The target is a CHAD domain-containing protein from a Verrucomicrobiota bacterium.

Target sequence: MNARFHNRQRRLSASLQTLRLLVKEVGGNYLAGLQADIARVDRALADVEPSPRRMAELRRMSDWIDKLDLKPHKGRRRDLKALDKLIKRLTETVEQW

Starting antibody Fv, numbered sequentially along each chain: VH: QVQLVQSGAEVKKPGSSVKVSCKASGGTIRYLPVSWVRQAPGQGLEWMGWISLLQGTTNYAQKFQGRVIITADESSNTAYMELNSLKSEDTAVYYCAKGDSSDSYKVKNTYYSVPDIWGQGTMVTVSS VL: DIVLTQTPLSLPVSLGDQASISCRSSQSLDEDDEENQLHWYLQKPGQSPKLLIYKVSNRASGVPDRFSGSGSGTDFTLKISRVEAEDLGVYFCSQNTFDKPLTFGAGTKLELK

The predicted pose of the binder on its target:
């Protein structure tokens, strides 16, 4: 049970680190704030207490990230909007912790 | 369409090293890992390691740790595998392989990418 | 490392037969929405492996519908409904679970009787 929670934490943290790199790939100067927000989510994730409610939230956050479909080398504005919306949702989730 | 083309066959003496190249066309090697897999004559497939340019990381199978160096050069779109201190048991066909996410990238694919595109293989023969 | 055990190691068939190949993993691949990262490859003599089935049951592009995959957790099966000559070769299962070495089964040789 706690081992499953810690494995979910590790996988979600790896996804958040990848998001930081992709924000850099897509990005311009506007996106530094998004990278900081992702880092804050990852820090909150490291400290979260295991519970069934938190496990469900981590799974939803993972599912939201998994639905993101980017073409970073194409520099699309649509990708930037999708990242901004995702990161706001992640931030709002961890702010309730 | 992504294609992987490998360098030609090599004959090596025990104790020497080999470096096999894997050039990608039709897609970049930056976003999805490139794996190296070998197959000794008449035997199964053995994963050696992978490189992720996006993450800036390499991972090696424990069996090859200390003998294998996997690198990549984004500007030439080429991955490399170097195997040192060769023994006769290292005689095998060496493959590179990567996932095919031609124009799109999903975050999870860095860790769950299915090797779909394979190079043609490079025979490395180690004999005295 | 996750060990994949294939059975049988050799499967003699006649053309037109149904064939079934088993792959068992040393630990569950369906743990906490991992999506069962279990795949099947065919390697014909003198060729690179070719992806047939990814994530248990999804056929790769160009793979005929006589190939099907099923299973979950630790037990997985590849079925060929009617074996054709081009299906002969060695079948490998493979897995790529998060943060673990990629591993392959030992292979199953599908060959004529």

Everything said here about structures and binding comes from computed predictions, not measurements.

What happens when the first trial changes heavy-chain tyrosine 111 to arginine, replacing a CDR-H3 ring that rests on the target's Ala14? The variant is inferior by the score to the starting design, which remains the current lead. The arginine finds no stable partner, and two salt bridges elsewhere disappear. A positive charge probably suits this arginine-rich helix poorly.

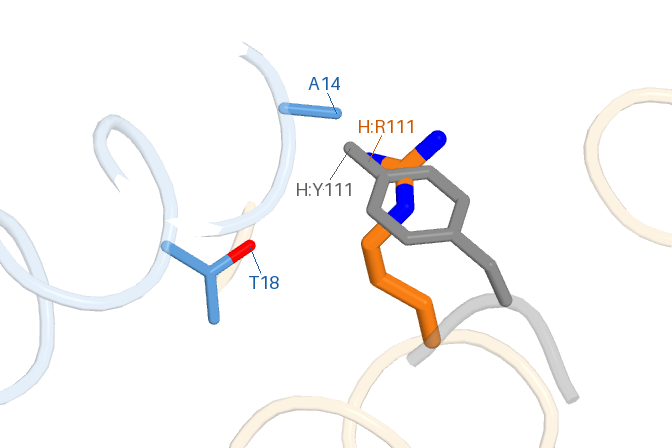
Heavy-chain tyrosine 111 to arginine beside target Ala14 and Thr18, with the old side chain gray, the new one orange and target residues blue. Here and below, any dashes link polar atoms that lie close in one sampled model; only those that persist from model to model count as bonds in the text.

Light-chain Phe98, in CDR-L3, lies against the target's Arg10, Arg11 and Ala14, so what comes of mutating phenylalanine 98 to leucine? By the score, the result is inferior to the current lead. Leucine keeps none of those contacts, suggesting that a flat ring fits against the arginines better than a shorter, branched side chain.

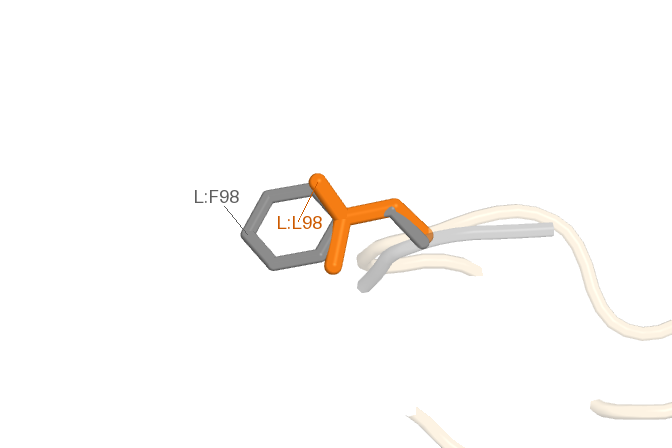
Light-chain phenylalanine 98 to leucine, with the old binder overlaid on the new pose and no target residue near enough to draw.

And light-chain phenylalanine 98 to tyrosine, at the same spot? This mutation is also inferior by the score. Tyrosine packs only on target Arg11, giving up Arg10 and Ala14. Its hydroxyl may shift the ring, so being aromatic seems not to be enough.

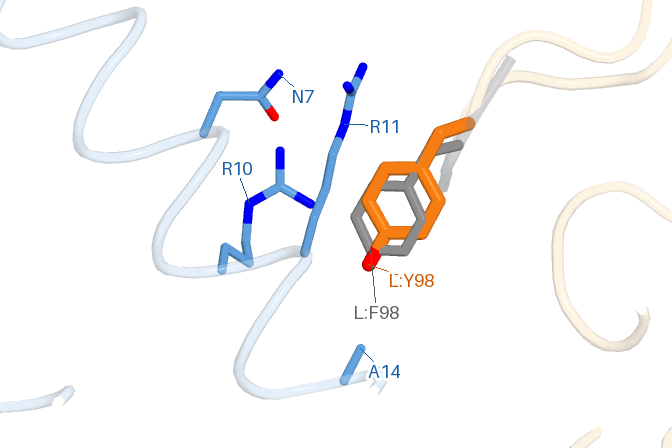
Light-chain phenylalanine 98 to tyrosine, with target Asn7, Arg10, Arg11 and Ala14.

How does light-chain glutamate 34 to aspartate fare, given that this CDR-L1 glutamate forms a salt bridge with target Arg11? The score ranks it inferior to the current lead. The shorter acid loses the bridge and sits near the like charge of target Asp66. Reach apparently matters as well as charge.

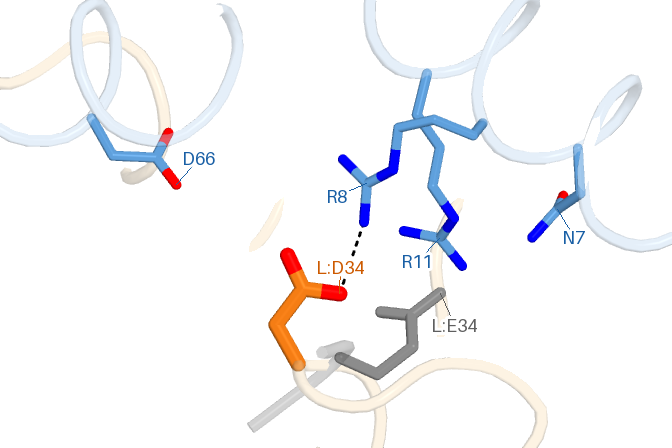
Light-chain glutamate 34 to aspartate, with target Asn7, Arg8, Arg11 and Asp66.

What about heavy-chain tyrosine 105 to isoleucine, where the CDR-H3 tyrosine touches target Leu22 and makes a backbone-to-backbone hydrogen bond with target Leu70? The variant is superior by the score and becomes the current lead. Isoleucine keeps both interactions and adds packing on target Pro72, though heavy-chain Tyr111 slips off target Ala14. A compact, nonpolar side chain probably fits more neatly between the target's helix and loop.

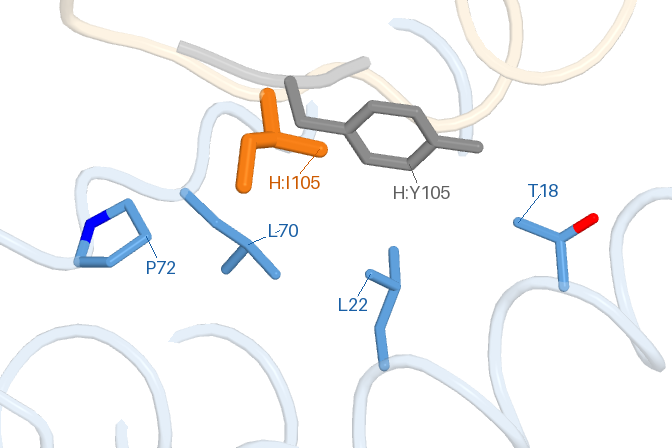
Heavy-chain tyrosine 105 to isoleucine, with target Thr18, Leu22, Leu70 and Pro72.

Light-chain Glu31, in CDR-L1, has no lasting contact with the target, so what does glutamate 31 to aspartate do? It is about level with the current lead by the score and is not kept. The aspartate pairs with target Arg11 and light-chain Asp32 with target Arg4, but light-chain Asp33 loses target Arg59. The acidic loop seems to trade partners with little net gain.

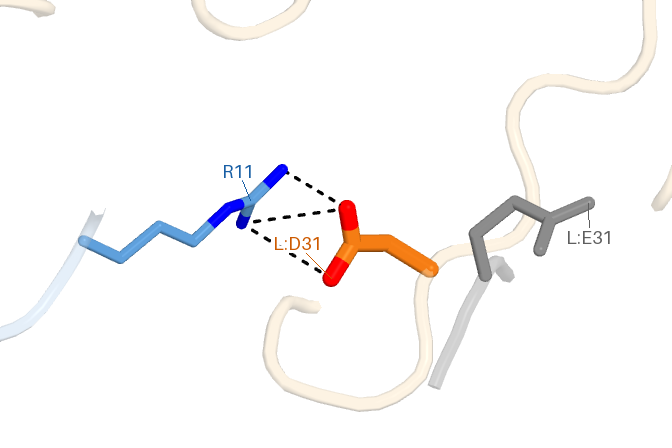
Light-chain glutamate 31 to aspartate, with target Arg11.

Where does heavy-chain threonine 110 to leucine lead, when this CDR-H3 threonine sits against target Thr18? It yields a design inferior by the score. Leucine touches both Thr18 and Leu22 on the target, but heavy-chain Gln55 loses its hydrogen bond to Thr18. The larger side chain may disturb a spot better suited to a small, polar one.

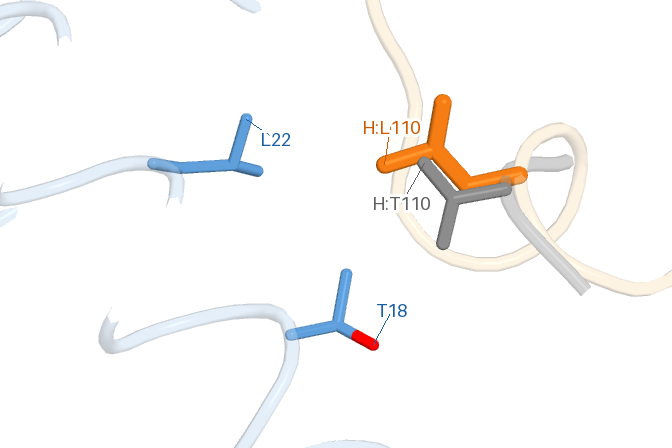
Heavy-chain threonine 110 to leucine, with target Thr18 and Leu22.

What follows from light-chain aspartate 99 to threonine, at a CDR-L3 position that forms a salt bridge with target Arg10? The score is essentially unchanged, and the current lead stays. Threonine makes no steady contact, so the bridge appears to add little, perhaps because water competes for both charges.

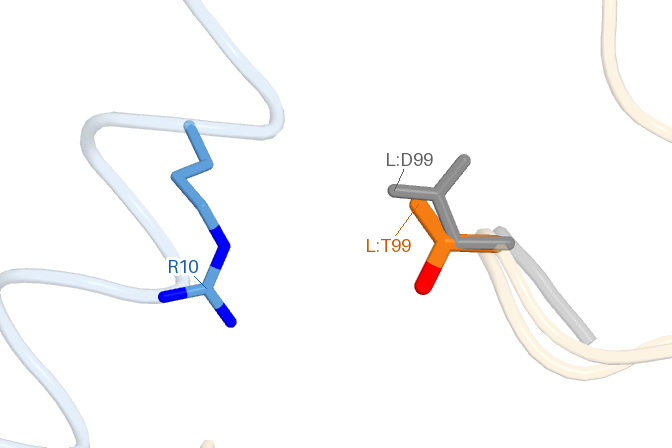
Light-chain aspartate 99 to threonine, with target Arg10.

Heavy-chain Tyr112, in CDR-H3, both packs against and hydrogen-bonds to target Arg11, so how does tyrosine 112 to glutamine compare? By the score it is superior, and it joins Ile105 in the current lead. The glutamine has no steady target contact, so its own interactions do not explain the gain. Elsewhere, heavy-chain Tyr111 returns to target Ala14, heavy-chain Tyr31 meets target Pro72, and heavy-chain Lys106 exchanges packing on target Asp69 for a hydrogen bond to the backbone of target Asp66. Removing the ring may let the loops settle more favorably.

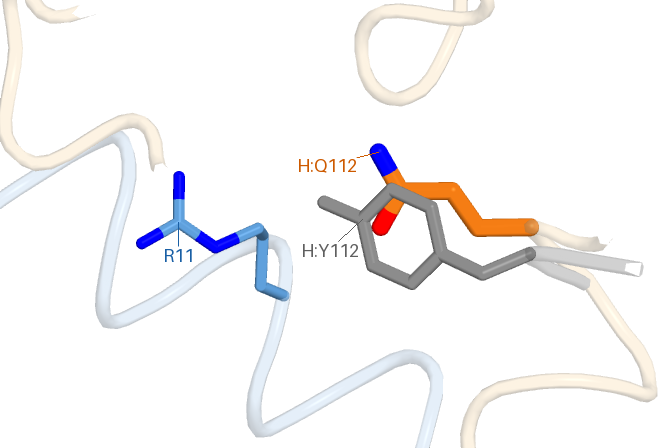
Heavy-chain tyrosine 112 to glutamine, with target Arg11.

What is the effect of heavy-chain valine 107 to glutamate, where the CDR-H3 valine nestles among the target's Ser15, Thr18 and Ile65? The variant is far inferior by the score. The prediction cannot place it reliably on the target, so no new contacts can be described. Burying a charge in this largely nonpolar pocket is the likely cost.

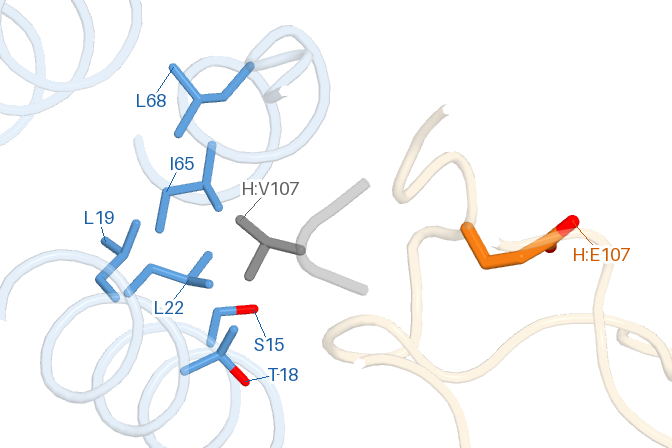
Heavy-chain valine 107 to glutamate, overlaid on the earlier design's pose, with target Ser15, Thr18, Leu19, Leu22, Ile65 and Leu68.

In the current lead, heavy-chain Tyr111 packs on target Ala14 and Ser15 and hydrogen-bonds to Ser15 and the Arg11 backbone, so what does tyrosine 111 to isoleucine bring? The outcome is inferior by the score. Isoleucine keeps only the Ala14 contact. Together with the arginine trial, this suggests that the site favors tyrosine's pairing of an uncharged ring with a hydroxyl.

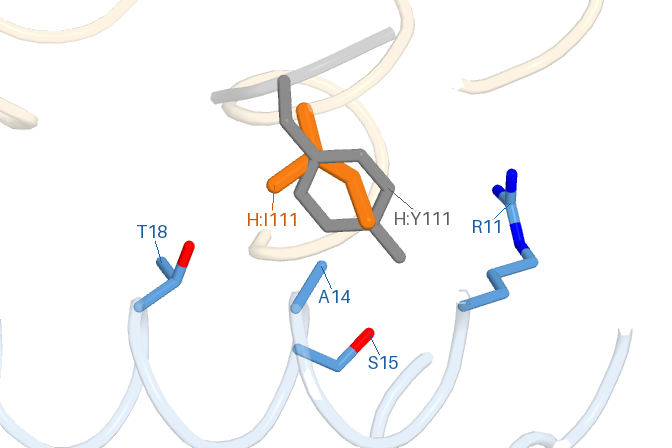
Heavy-chain tyrosine 111 to isoleucine, with target Arg11, Ala14, Ser15 and Thr18.

How about light-chain aspartate 99 to asparagine, again at the partner of target Arg10? The score finds it comparable to the current lead, and it is not carried forward. Asparagine keeps the shape without the charge and makes no lasting contact. As with threonine, the salt bridge looks dispensable.

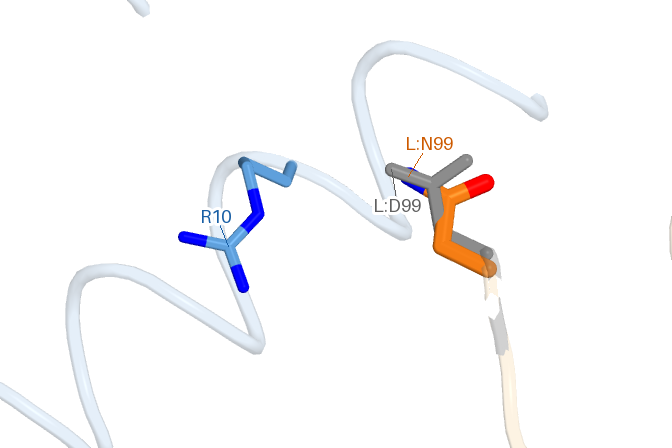
Light-chain aspartate 99 to asparagine, with target Arg10.

What does heavy-chain valine 107 to tyrosine do in the pocket formed by target Ser15, Thr18 and Ile65? It proves far inferior by the score. The ring additionally reaches the target's Leu19, Leu22 and Leu68, and the residue makes new hydrogen bonds to the target backbone. However, heavy-chain Lys106 and Thr110 lose their hydrogen bonds, and heavy-chain Tyr31 leaves target Pro72. The bulky ring probably fits only by displacing the loop around it.

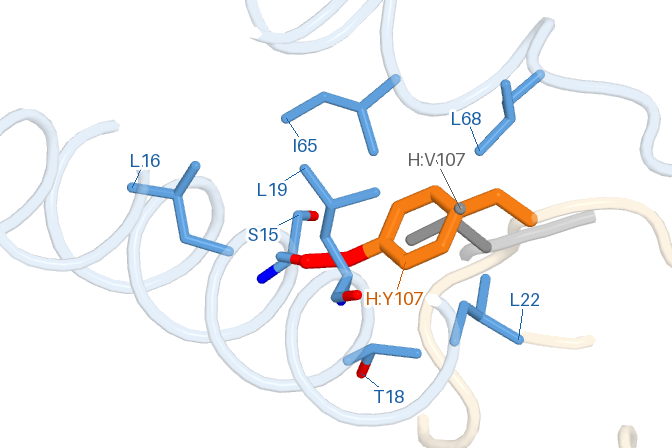
Heavy-chain valine 107 to tyrosine, with target Ser15, Leu16, Thr18, Leu19, Leu22, Ile65 and Leu68.

Heavy-chain Thr110 now hydrogen-bonds to target Thr18 as well as packing on it, so what results from threonine 110 to lysine? The score marks the variant as far inferior. Lysine finds no steady partner, and contacts shift along CDR-H3, with heavy-chain Ser104 leaving target Lys71 and heavy-chain Lys106 releasing target Asp66. Like leucine, it is probably too large here, and its charge may add to the penalty.

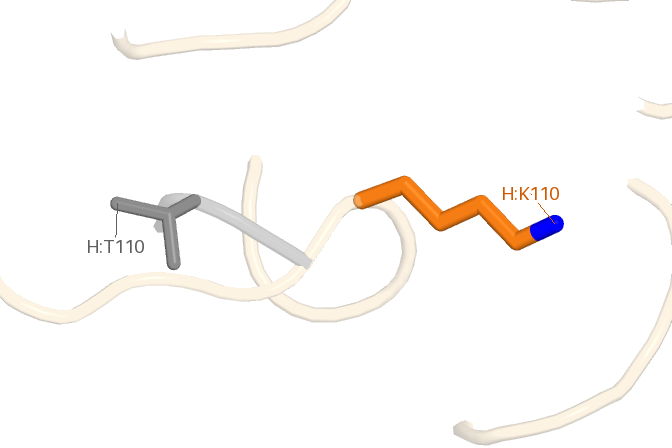
Heavy-chain threonine 110 to lysine, with the old binder overlaid on the new pose and no target residue near enough to draw.

And heavy-chain valine 107 to isoleucine, among the same target Ser15, Thr18 and Ile65? It is roughly even with the current lead by the score and is not adopted. Isoleucine keeps those contacts and adds target Leu19 and Leu68, while light-chain Asp33 loses its bridge to target Arg8. The pocket seems to tolerate one more carbon without rewarding it.

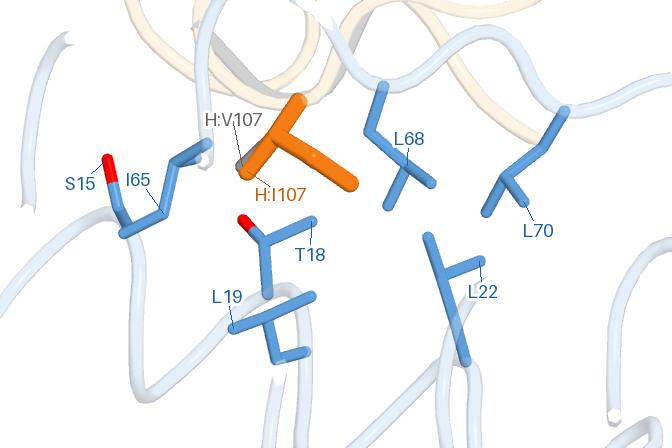
Heavy-chain valine 107 to isoleucine, with target Ser15, Thr18, Leu19, Leu22, Ile65, Leu68 and Leu70.

Which design is best overall? It is the one carrying two heavy-chain mutations, tyrosine 105 to isoleucine and tyrosine 112 to glutamine. It is far superior to the start by the score, and its interface is predicted with confidence.

Its sequence is: VH: QVQLVQSGAEVKKPGSSVKVSCKASGGTIRYLPVSWVRQAPGQGLEWMGWISLLQGTTNYAQKFQGRVIITADESSNTAYMELNSLKSEDTAVYYCAKGDSSDSIKVKNTYQSVPDIWGQGTMVTVSS VL: DIVLTQTPLSLPVSLGDQASISCRSSQSLDEDDEENQLHWYLQKPGQSPKLLIYKVSNRASGVPDRFSGSGSGTDFTLKISRVEAEDLGVYFCSQNTFDKPLTFGAGTKLELK

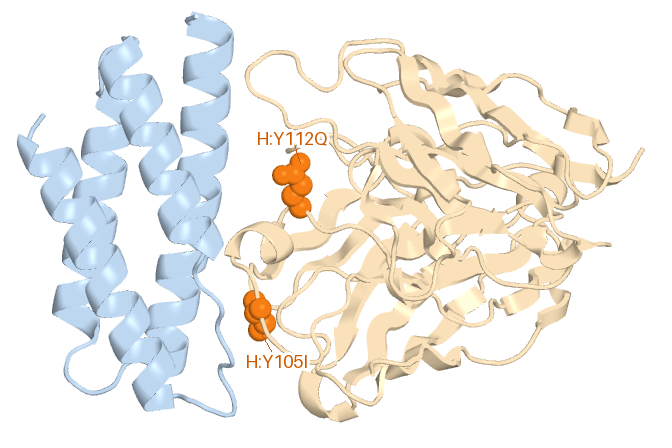
The whole final complex, with the target pale blue, the binder pale orange and the side chains that differ from the start as orange spheres.

What, then, does this target want from a binder? The predictions favor a closely fitted CDR-H3. That means valine or isoleucine at heavy-chain 107 in the pocket by target Ile65, a small threonine at 110 against target Thr18, and tyrosine at 111 over target Ala14 and Ser15. They prefer isoleucine to tyrosine at heavy-chain 105, beside target Leu70 and Pro72, and glutamine to tyrosine at 112. Heavy-chain Arg30, Tyr31 and Leu54 cover the target's Leu21, Leu22 and Glu25, though no trial tests them.

On the light chain, the predictions favor phenylalanine at 98 against target Arg10, Arg11 and Ala14, and an acidic CDR-L1 facing the target's arginines, with glutamate at 34 to reach Arg11. Light-chain 31 accepts either acid, and 99 can do without its charge.

They disfavor charge at heavy-chain 107, 110 and 111, a large ring at 107 and extra bulk at 110. Added contacts at one residue are not enough for better predicted binding when they come at the expense of its neighbors.